Target, an EfeO-type cupredoxin-like domain-containing protein from Streptomycetaceae: MRPPTRLTRAGGALLLAATLSACLSSYLGPAPSESSSAAPPSSPGPGPSSPTGSTAAGTVTIRNFLFQPANLTVGPGAVVTVTNADTVEHTLTAQDRSFDTGPITPGGTATFEAPTQPGAYSYLCTLHHFMRGILTVA

Starting minibinder, 85 residues: DEEKRERKYELLEQFEEKLEKYVEAGLFNEETREELARFFIEKARELGDKEFFIKMLDQMIAGEQENEEKRKMYKFLKRKLKKLQ

Predicted structure:
């Protein structure tokens, strides 16, 4: 014999305390001063420069629970390679979540694409929160 | 050897968890800073290898761009470690 237990108060009228958006943030205004209107690009100009420019690819090595280098500078959108030289799993995860390798197995390697907006981006290992580093996009 | 390495990493994680709790609760002040420093330094001395902890604190300082109180705490610990014999 089982007592019928019907205690269901599913009232989650969850409010969006959303303070909605100070839309004064850069969302709206400043960044996109101008969308490229349908100006047809006629013919390519004389000689696009060689793309030998250097979106500097970069490498972070994890060893002894340290990100090396602690502050890597890369170009916008550069592919960053992360090598785990430790014997346990690590991640490289931006605190703002804009990049995240996920778990990297011991001896393994992962890549991520750096943000395109210049700035300093802090990251950590989600498995070992004391492990921290900075990716600088310039 | 491997057991000591694991204890060093564990100390760092315990310290970070305690610091975060104090900061989140608004309880980080001079008294709690000294208490947390004493906890960390006593255990770090027992484990040895102060250069390891200094290196880790340097990375924690470099990676902490948002919370000035945390960064000050890491610098405080680094200074205390350098005074150990």
């Amino acid at each position: 014999m089982r007592p019928p237990t019907r205690l269901t108060r599913a009232g989650g009228a969850l409010l969006l305390a959303a303070t909605l958006s100070a839309c004064l943030s850069s969302y709206l205004g400043p960044a996109p001063s101008e969308s490229s209107s349908a100006a047809p690009p006629s013919s390519p100009g004389p000689g696009p420069s060689s793309p030998t420019g250097s979106t500097a690819a970069g490498t972070v090595t994890i060893r002894n629970f340290l990100f090396q280098p602690a502050n890597l500078t890369v170009g916008p959108g550069a592919v960053v390679t992360v090598t785990n030289a430790d014997t346990v799993e690590h991640t490289l995860t931006a605190q703002d979540r804009s990049f995240d390798t996920g778990p990297i197995t011991p001896g393994g390697t992962a890549t991520f694409e750096a943000p395109t907006q210049p700035g300093a981006y802090s990251y950590l290992c989600t498995l070992h929160h004391f492990m921290r580093g900075i990716l600088t996009v310039a | 050897d491997e057991e000591k390495r694991e204890r060093k990493y564990e100390l760092l994680e315990q310290f970070e968890e305690k610091l975060e709790k104090y900061v989140e609760a608004g309880l980080f002040n001079e008294e709690t800073r000294e208490e947390l420093a004493r906890f960390f330094i006593e255990k770090a001395r027992e484990l040895g290898d102060k250069e390891f902890f200094i290196k880790m604190l340097d990375q924690m300082i470099a990676g902490e761009q948002e919370n000035e109180e945390k960064r000050k705490m890491y610098k405080f610990l680094k200074r205390k470690l350098k005074k150990l014999q």

The target's site combined loop residues N64, F65, A70, H128 and F130 with strand residues L66, R132 and I134. The binder met it mainly through helices 1 and 3. All structures and binding outcomes here were computed, not measured.

The first variant combined Y9E and Q59S. Binder Y9 had rested against target N64, F65 and F130, while Q59 touched target L66 and A70 and hydrogen-bonded to the F67 backbone. The predicted consequence for binding was no real difference, so the start remained the running best. E9 hydrogen-bonded to target H128 and S59 to the R132 backbone, perhaps offsetting the lost contacts.

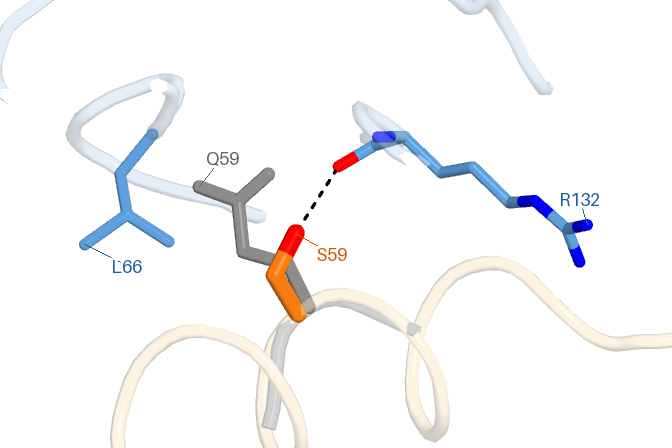
Q59S near target L66 and R132, with the old binder laid onto the new pose (old side chain gray, new orange, target blue). Throughout, dashed lines are the polar contacts of just the one model drawn; a bond that most other predictions lack is treated as absent in the text.

Next came E13D, E16S and E66R. Binder E13 had hydrogen-bonded to target H129, E16 had formed a salt bridge with target R132, and E66 had no steady partner. The variant lost predicted affinity. It could not be placed reliably, possibly because the shorter side chains fell short of those partners.

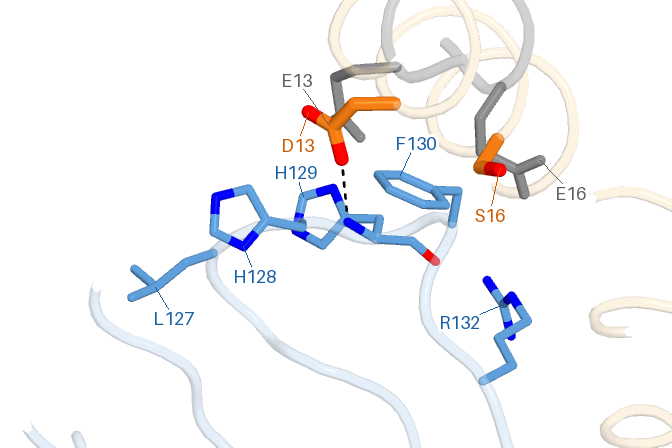
E13D and E16S near target H129, F130 and R132.

Y9W, F52N and G63V changed the tyrosine beside target F65, a phenylalanine without steady contacts, and a glycine grazing target R132 to I134. The prediction was a large setback. No dependable complex emerged; crowding by tryptophan or valine was one possible cause.

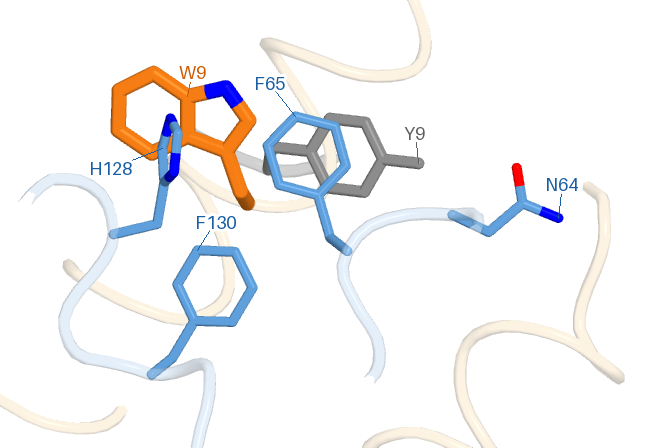
Y9W near target N64, F65, H128 and F130.

L12Y and E13W replaced two residues lying against target F130, alongside E66H in the binder's loop. Together they sharply lowered predicted affinity. The binding mode became uncertain, perhaps because two large rings would not fit there.

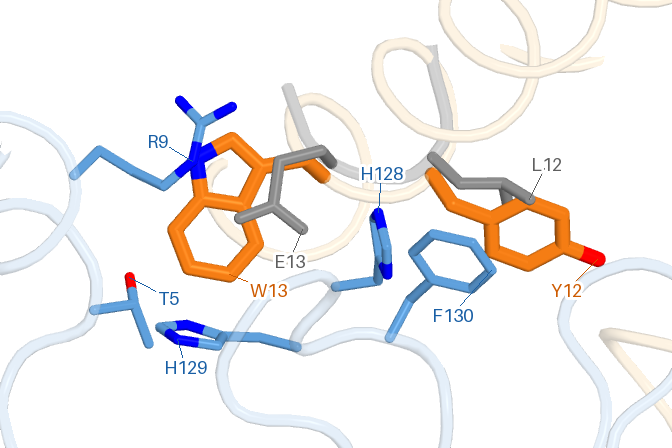
E13W and L12Y near target H128, H129 and F130.

Y9L, L12V and E13H altered the helix 1 face covering target F65, H129 and F130. The computed result was a large loss. The model settled on no clear arrangement, leaving no contacts to explain it.

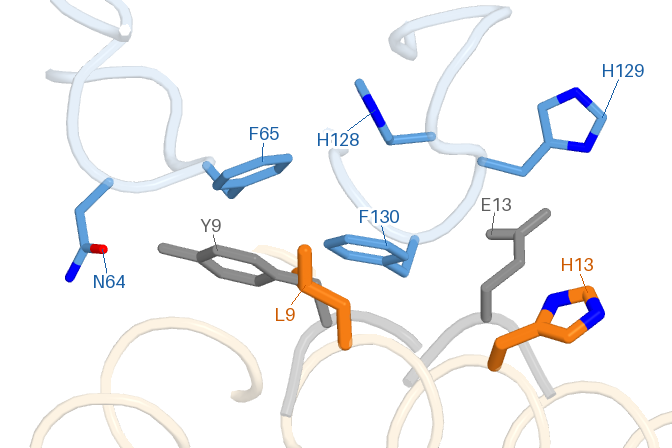
Y9L and E13H near target F65, H129 and F130.

Y9E, L12M and A62L replaced two neighbours of target F130 and a helix 3 alanine that only brushed target I134. This variant gained greatly in predicted affinity and became the running best. E9 hydrogen-bonded to target H128, M12 stayed against F130, and L62 reached A70, N71 and I134, although binder E13 let go of H129. Leucine plausibly covered a nonpolar patch beyond alanine's reach while glutamate gave the histidine a polar partner, but no replacement was tested alone.

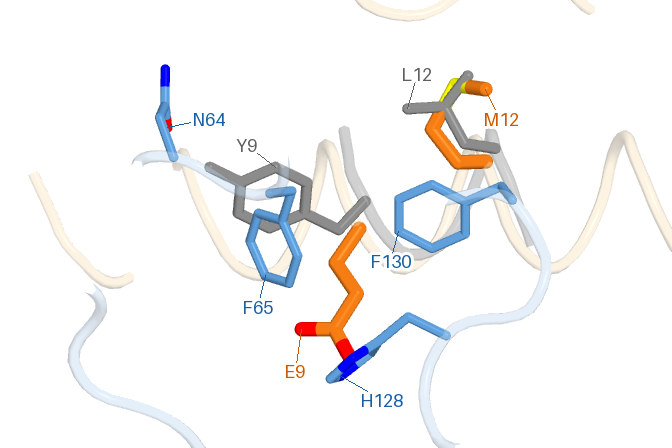
Y9E and L12M near target N64, F65, H128 and F130.

On that background came R5E, E16D and Q59R. Binder R5 had contacted target N64 and F65, E16 had met F130 and R132, and Q59 lay along L66 and A70. They amounted to a large predicted setback. R59 kept glutamine's contacts, but E5 disengaged, D16 lost the salt bridge, and E9 left target H128. That suggested a loosened helix 1.

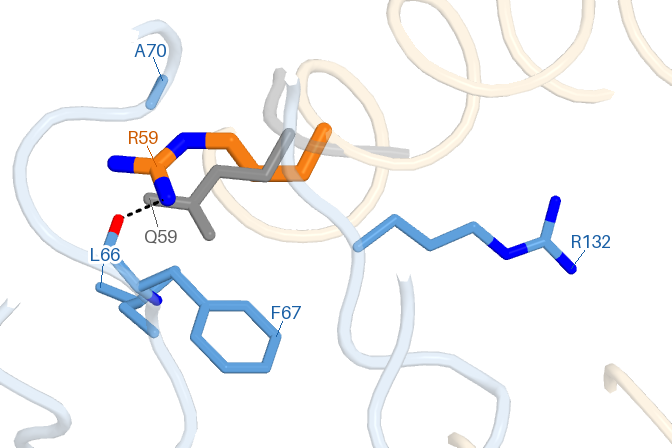
Q59R near target L66, F67, A70 and R132.

E9Y, E13M and Q59R replaced partners of target H128, F130 and L66, respectively. Predicted affinity fell steeply. M13 and R59 preserved their contacts, but Y9 missed H128, and binder L62 and Q65 lost target N71 and I134, respectively. The missing histidine hydrogen bond may have contributed.

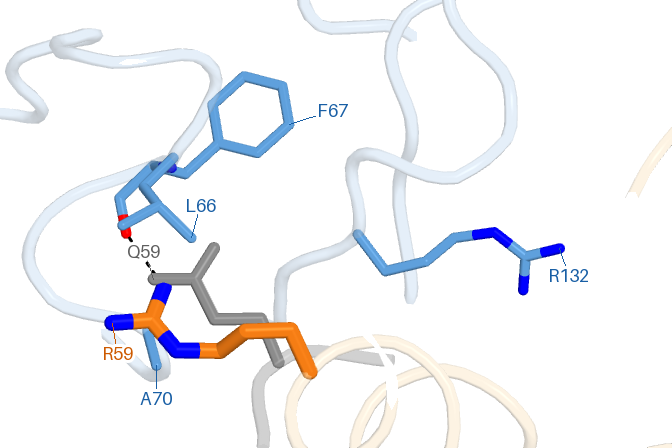
Q59R beside target L66, F67, A70 and R132.

E13K and E64N removed two binder glutamates, one against target F130 and one salt-bridged to R132. The computed effect was a gain, and both were carried forward. K13 still touched F130 and binder N64 hydrogen-bonded to R132, while E16 also lost its salt bridge to that arginine. Those bridges appeared dispensable, though the contacts did not explain the gain.

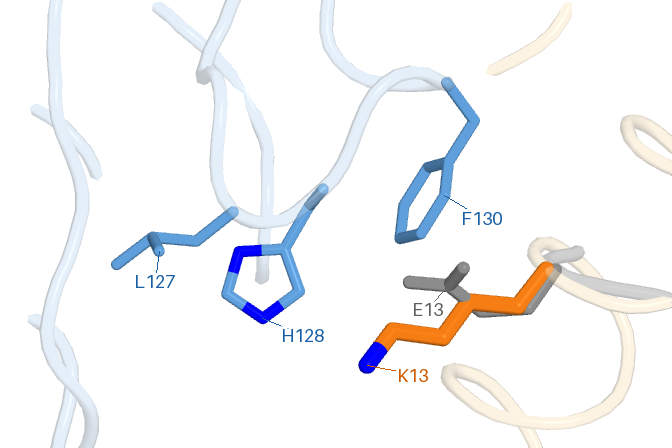
E13K near target L127, H128 and F130.

R5Q, E9M and F52N followed. Binder R5 had bonded to target N64 and D86, and E9 to H128, while F52 skimmed N64 and F65. The variant lost much of its predicted affinity. Q5 and N52 hydrogen-bonded to target N64, and M9 lay against F65, H128 and F130. The D86 salt bridge and H128 hydrogen bond were gone, and nonpolar contact apparently could not compensate.

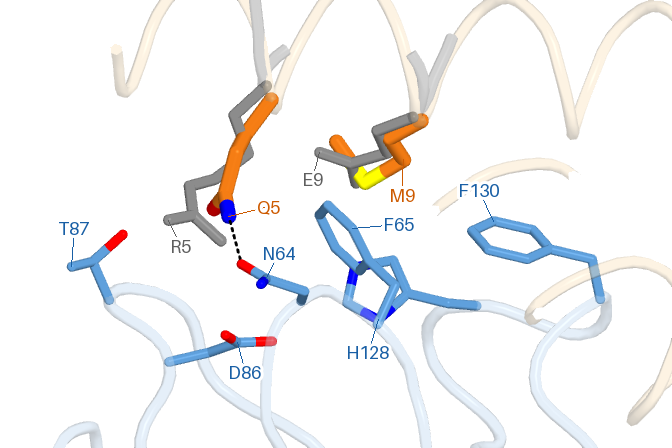
R5Q and E9M near target N64, F65, D86 and H128.

M12A, K13R and Q59L changed two contacts with target F130 and the glutamine bonded to the F67 backbone. The modelled outcome was a severe setback, with no trustworthy placement. Alanine may have left F130 poorly covered, and leucine's side chain cannot hydrogen-bond.

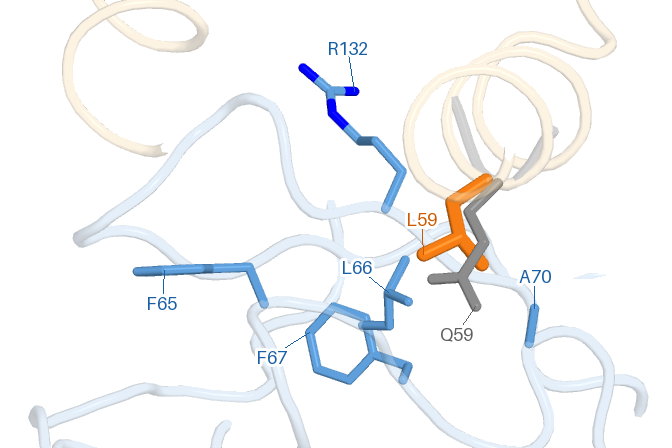
Q59L near target L66, F67 and A70, with the variant laid onto the earlier pose.

E9Y, K55L and G63N replaced the partners of target H128 and L66 and the glycine near G133. They lowered predicted affinity greatly. The binder's position was unresolved; losing glutamate's hydrogen bond or crowding the glycine site could have been responsible.

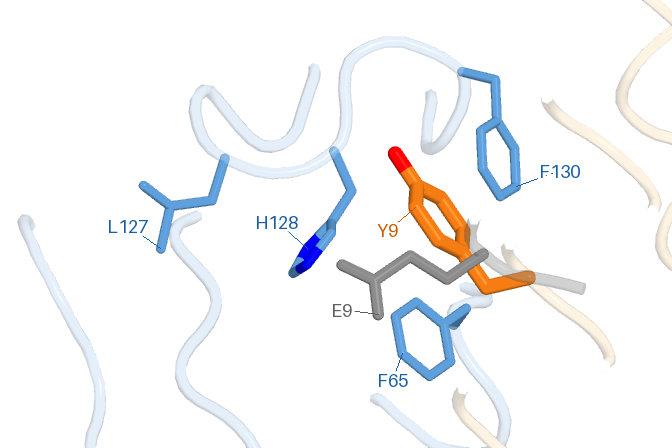
E9Y near target F65, L127, H128 and F130.

E9Y, E16R and L62F altered contacts with target H128, F130 and the A70/I134 patch, respectively. A large loss was predicted, without a reliable complex. Besides the change at H128, arginine might have repelled target R132, or phenylalanine overfilled the patch.

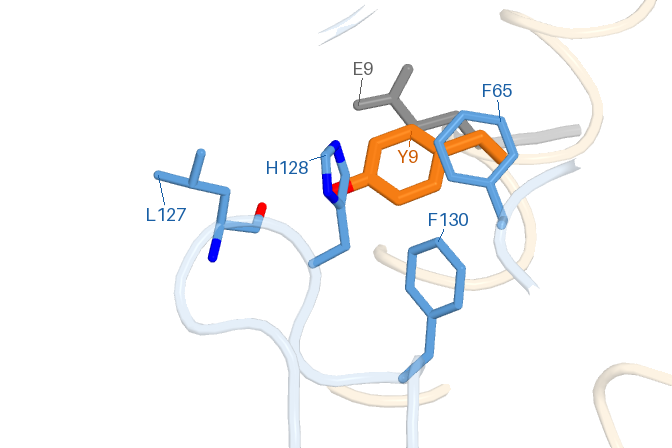
E9Y near target F65, H128 and F130, with the variant laid onto the earlier pose.

M12D and K13Y replaced residues against target F130, and Q65Y a binder loop residue against I134. The variant's computed affinity dropped heavily. The binder shifted: D12 hydrogen-bonded to the target backbone at H129 and F130, Y13 moved to H129, and Y65 bonded to the A120 backbone. Burying a charge beside F130 may have cost more than these bonds returned.

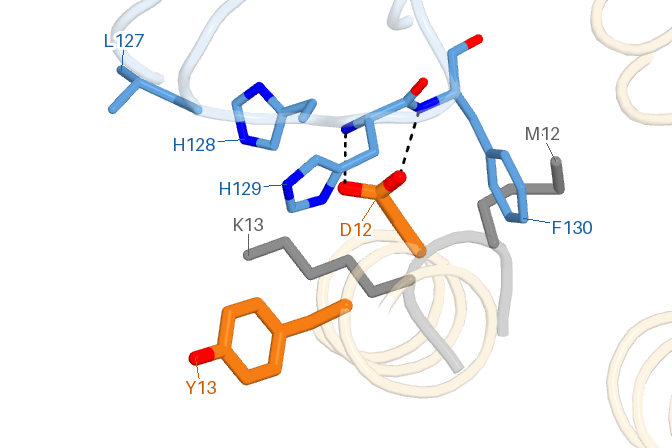
M12D and K13Y near target H128, H129 and F130.

E9L, E16Q and N64D changed the binder's partners for target H128, F130 and R132, respectively. This was a major predicted setback. D64 formed a salt bridge with R132 and Q16 bonded to the F130 backbone, but L9 left H128 and binder R5 lost target D86. Those helix 1 losses probably outweighed the additions.

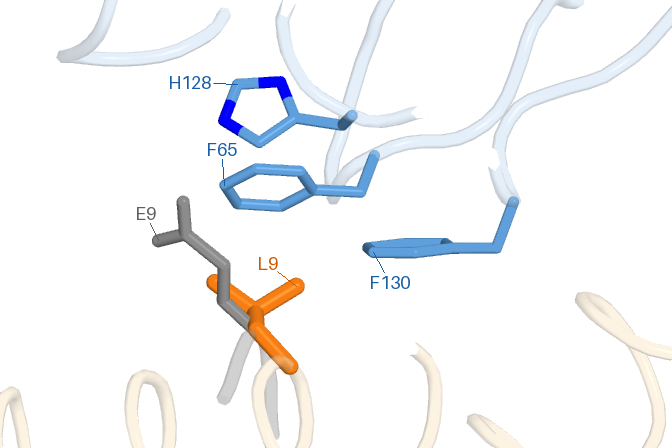
E9L near target F65, H128 and F130.

F52N, K55Q and Q59S all lay in helix 3, where F52 had grazed target N64 and F65, K55 had touched L66, and Q59 had met L66, F67 and A70. They raised predicted affinity, giving a new running best. N52 hydrogen-bonded to the target N64 backbone, Q55 retained L66, and S59 made only faint contact. Binder K8 reached target F65, and the G63 backbone bonded to R132. Smaller side chains may have let the helix settle better, although F52N and Q59S had each appeared earlier in variants that brought no gain.

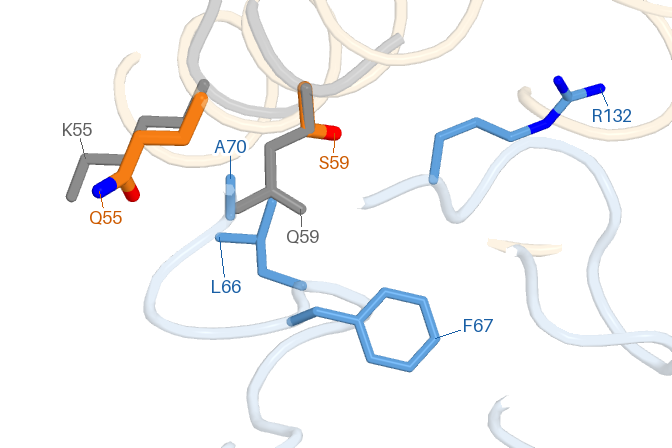
Q59S and K55Q near target L66, F67, A70 and R132.

R5V, E9S and K13I replaced residues hydrogen-bonded to target T87 and H128 and one touching F130. The consequence was a loss in modelled binding. V5 and S9 still touched target F65, and I13 touched F130, so the two vanished hydrogen bonds were the likely cause.

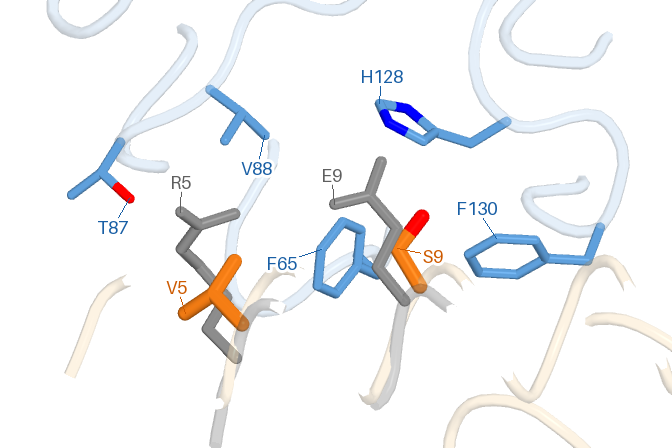
E9S and R5V near target F65, T87 and H128.

Q55V, M56Y and L62M changed the helix 3 face covering target L66, F130, A70 and I134. The variant lost predicted affinity by a wide margin. No convincing arrangement was found, perhaps because tyrosine could not fit where flexible methionine had spanned L66 and F130.

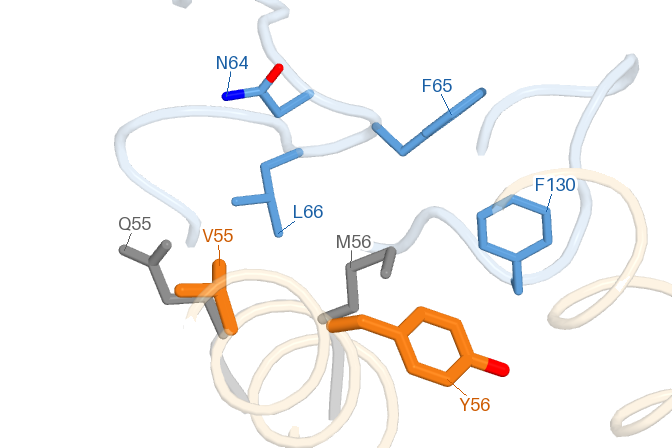
M56Y and Q55V near target F65, L66 and F130, with the variant laid onto the earlier pose.

The overall best carried Y9E, L12M, E13K, F52N, K55Q, Q59S, A62L and E64N. Its interface was confidently modelled, and it was predicted to bind far better than the start.

Final sequence: DEEKRERKEELMKQFEEKLEKYVEAGLFNEETREELARFFIEKARELGDKENFIQMLDSMILGNQENEEKRKMYKFLKRKLKKLQ

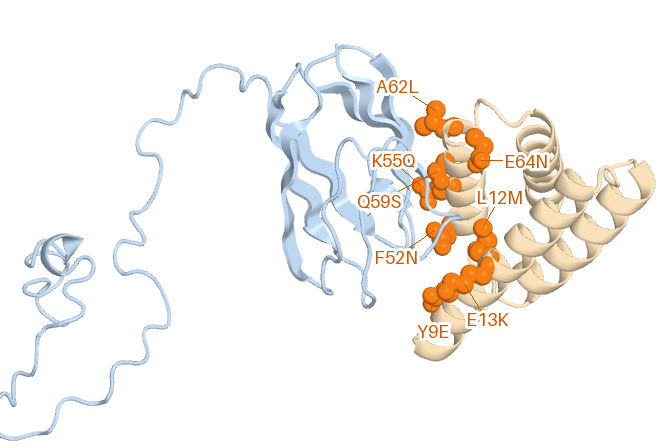
The final complex, with the target pale blue, the binder pale orange, and side chains differing from the start as orange spheres.

Because replacements came in groups, the preferences at each position remained inferences. The predictions favored flexible nonpolar side chains around target F130, supplied by binder M12, M56 and M60, and leucine at 62 against target A70 and I134. Around that core they favored polar partners: glutamate at 9 for target H128, arginine at 5 near F65 and T87, and asparagines at 52 and 64 for the target's N64 backbone and R132. Lysine at 13 beside F130, glutamine at 55 on L66, a small serine at 59 and glycine at 63 completed the preferred surface.

The predictions went against variants that gave up E9 or R5, enlarged G63, put arginine or leucine at 59, shortened or charged position 12, or placed aromatic rings at 12, 13, 56 or 62. They did not require a salt bridge to target R132.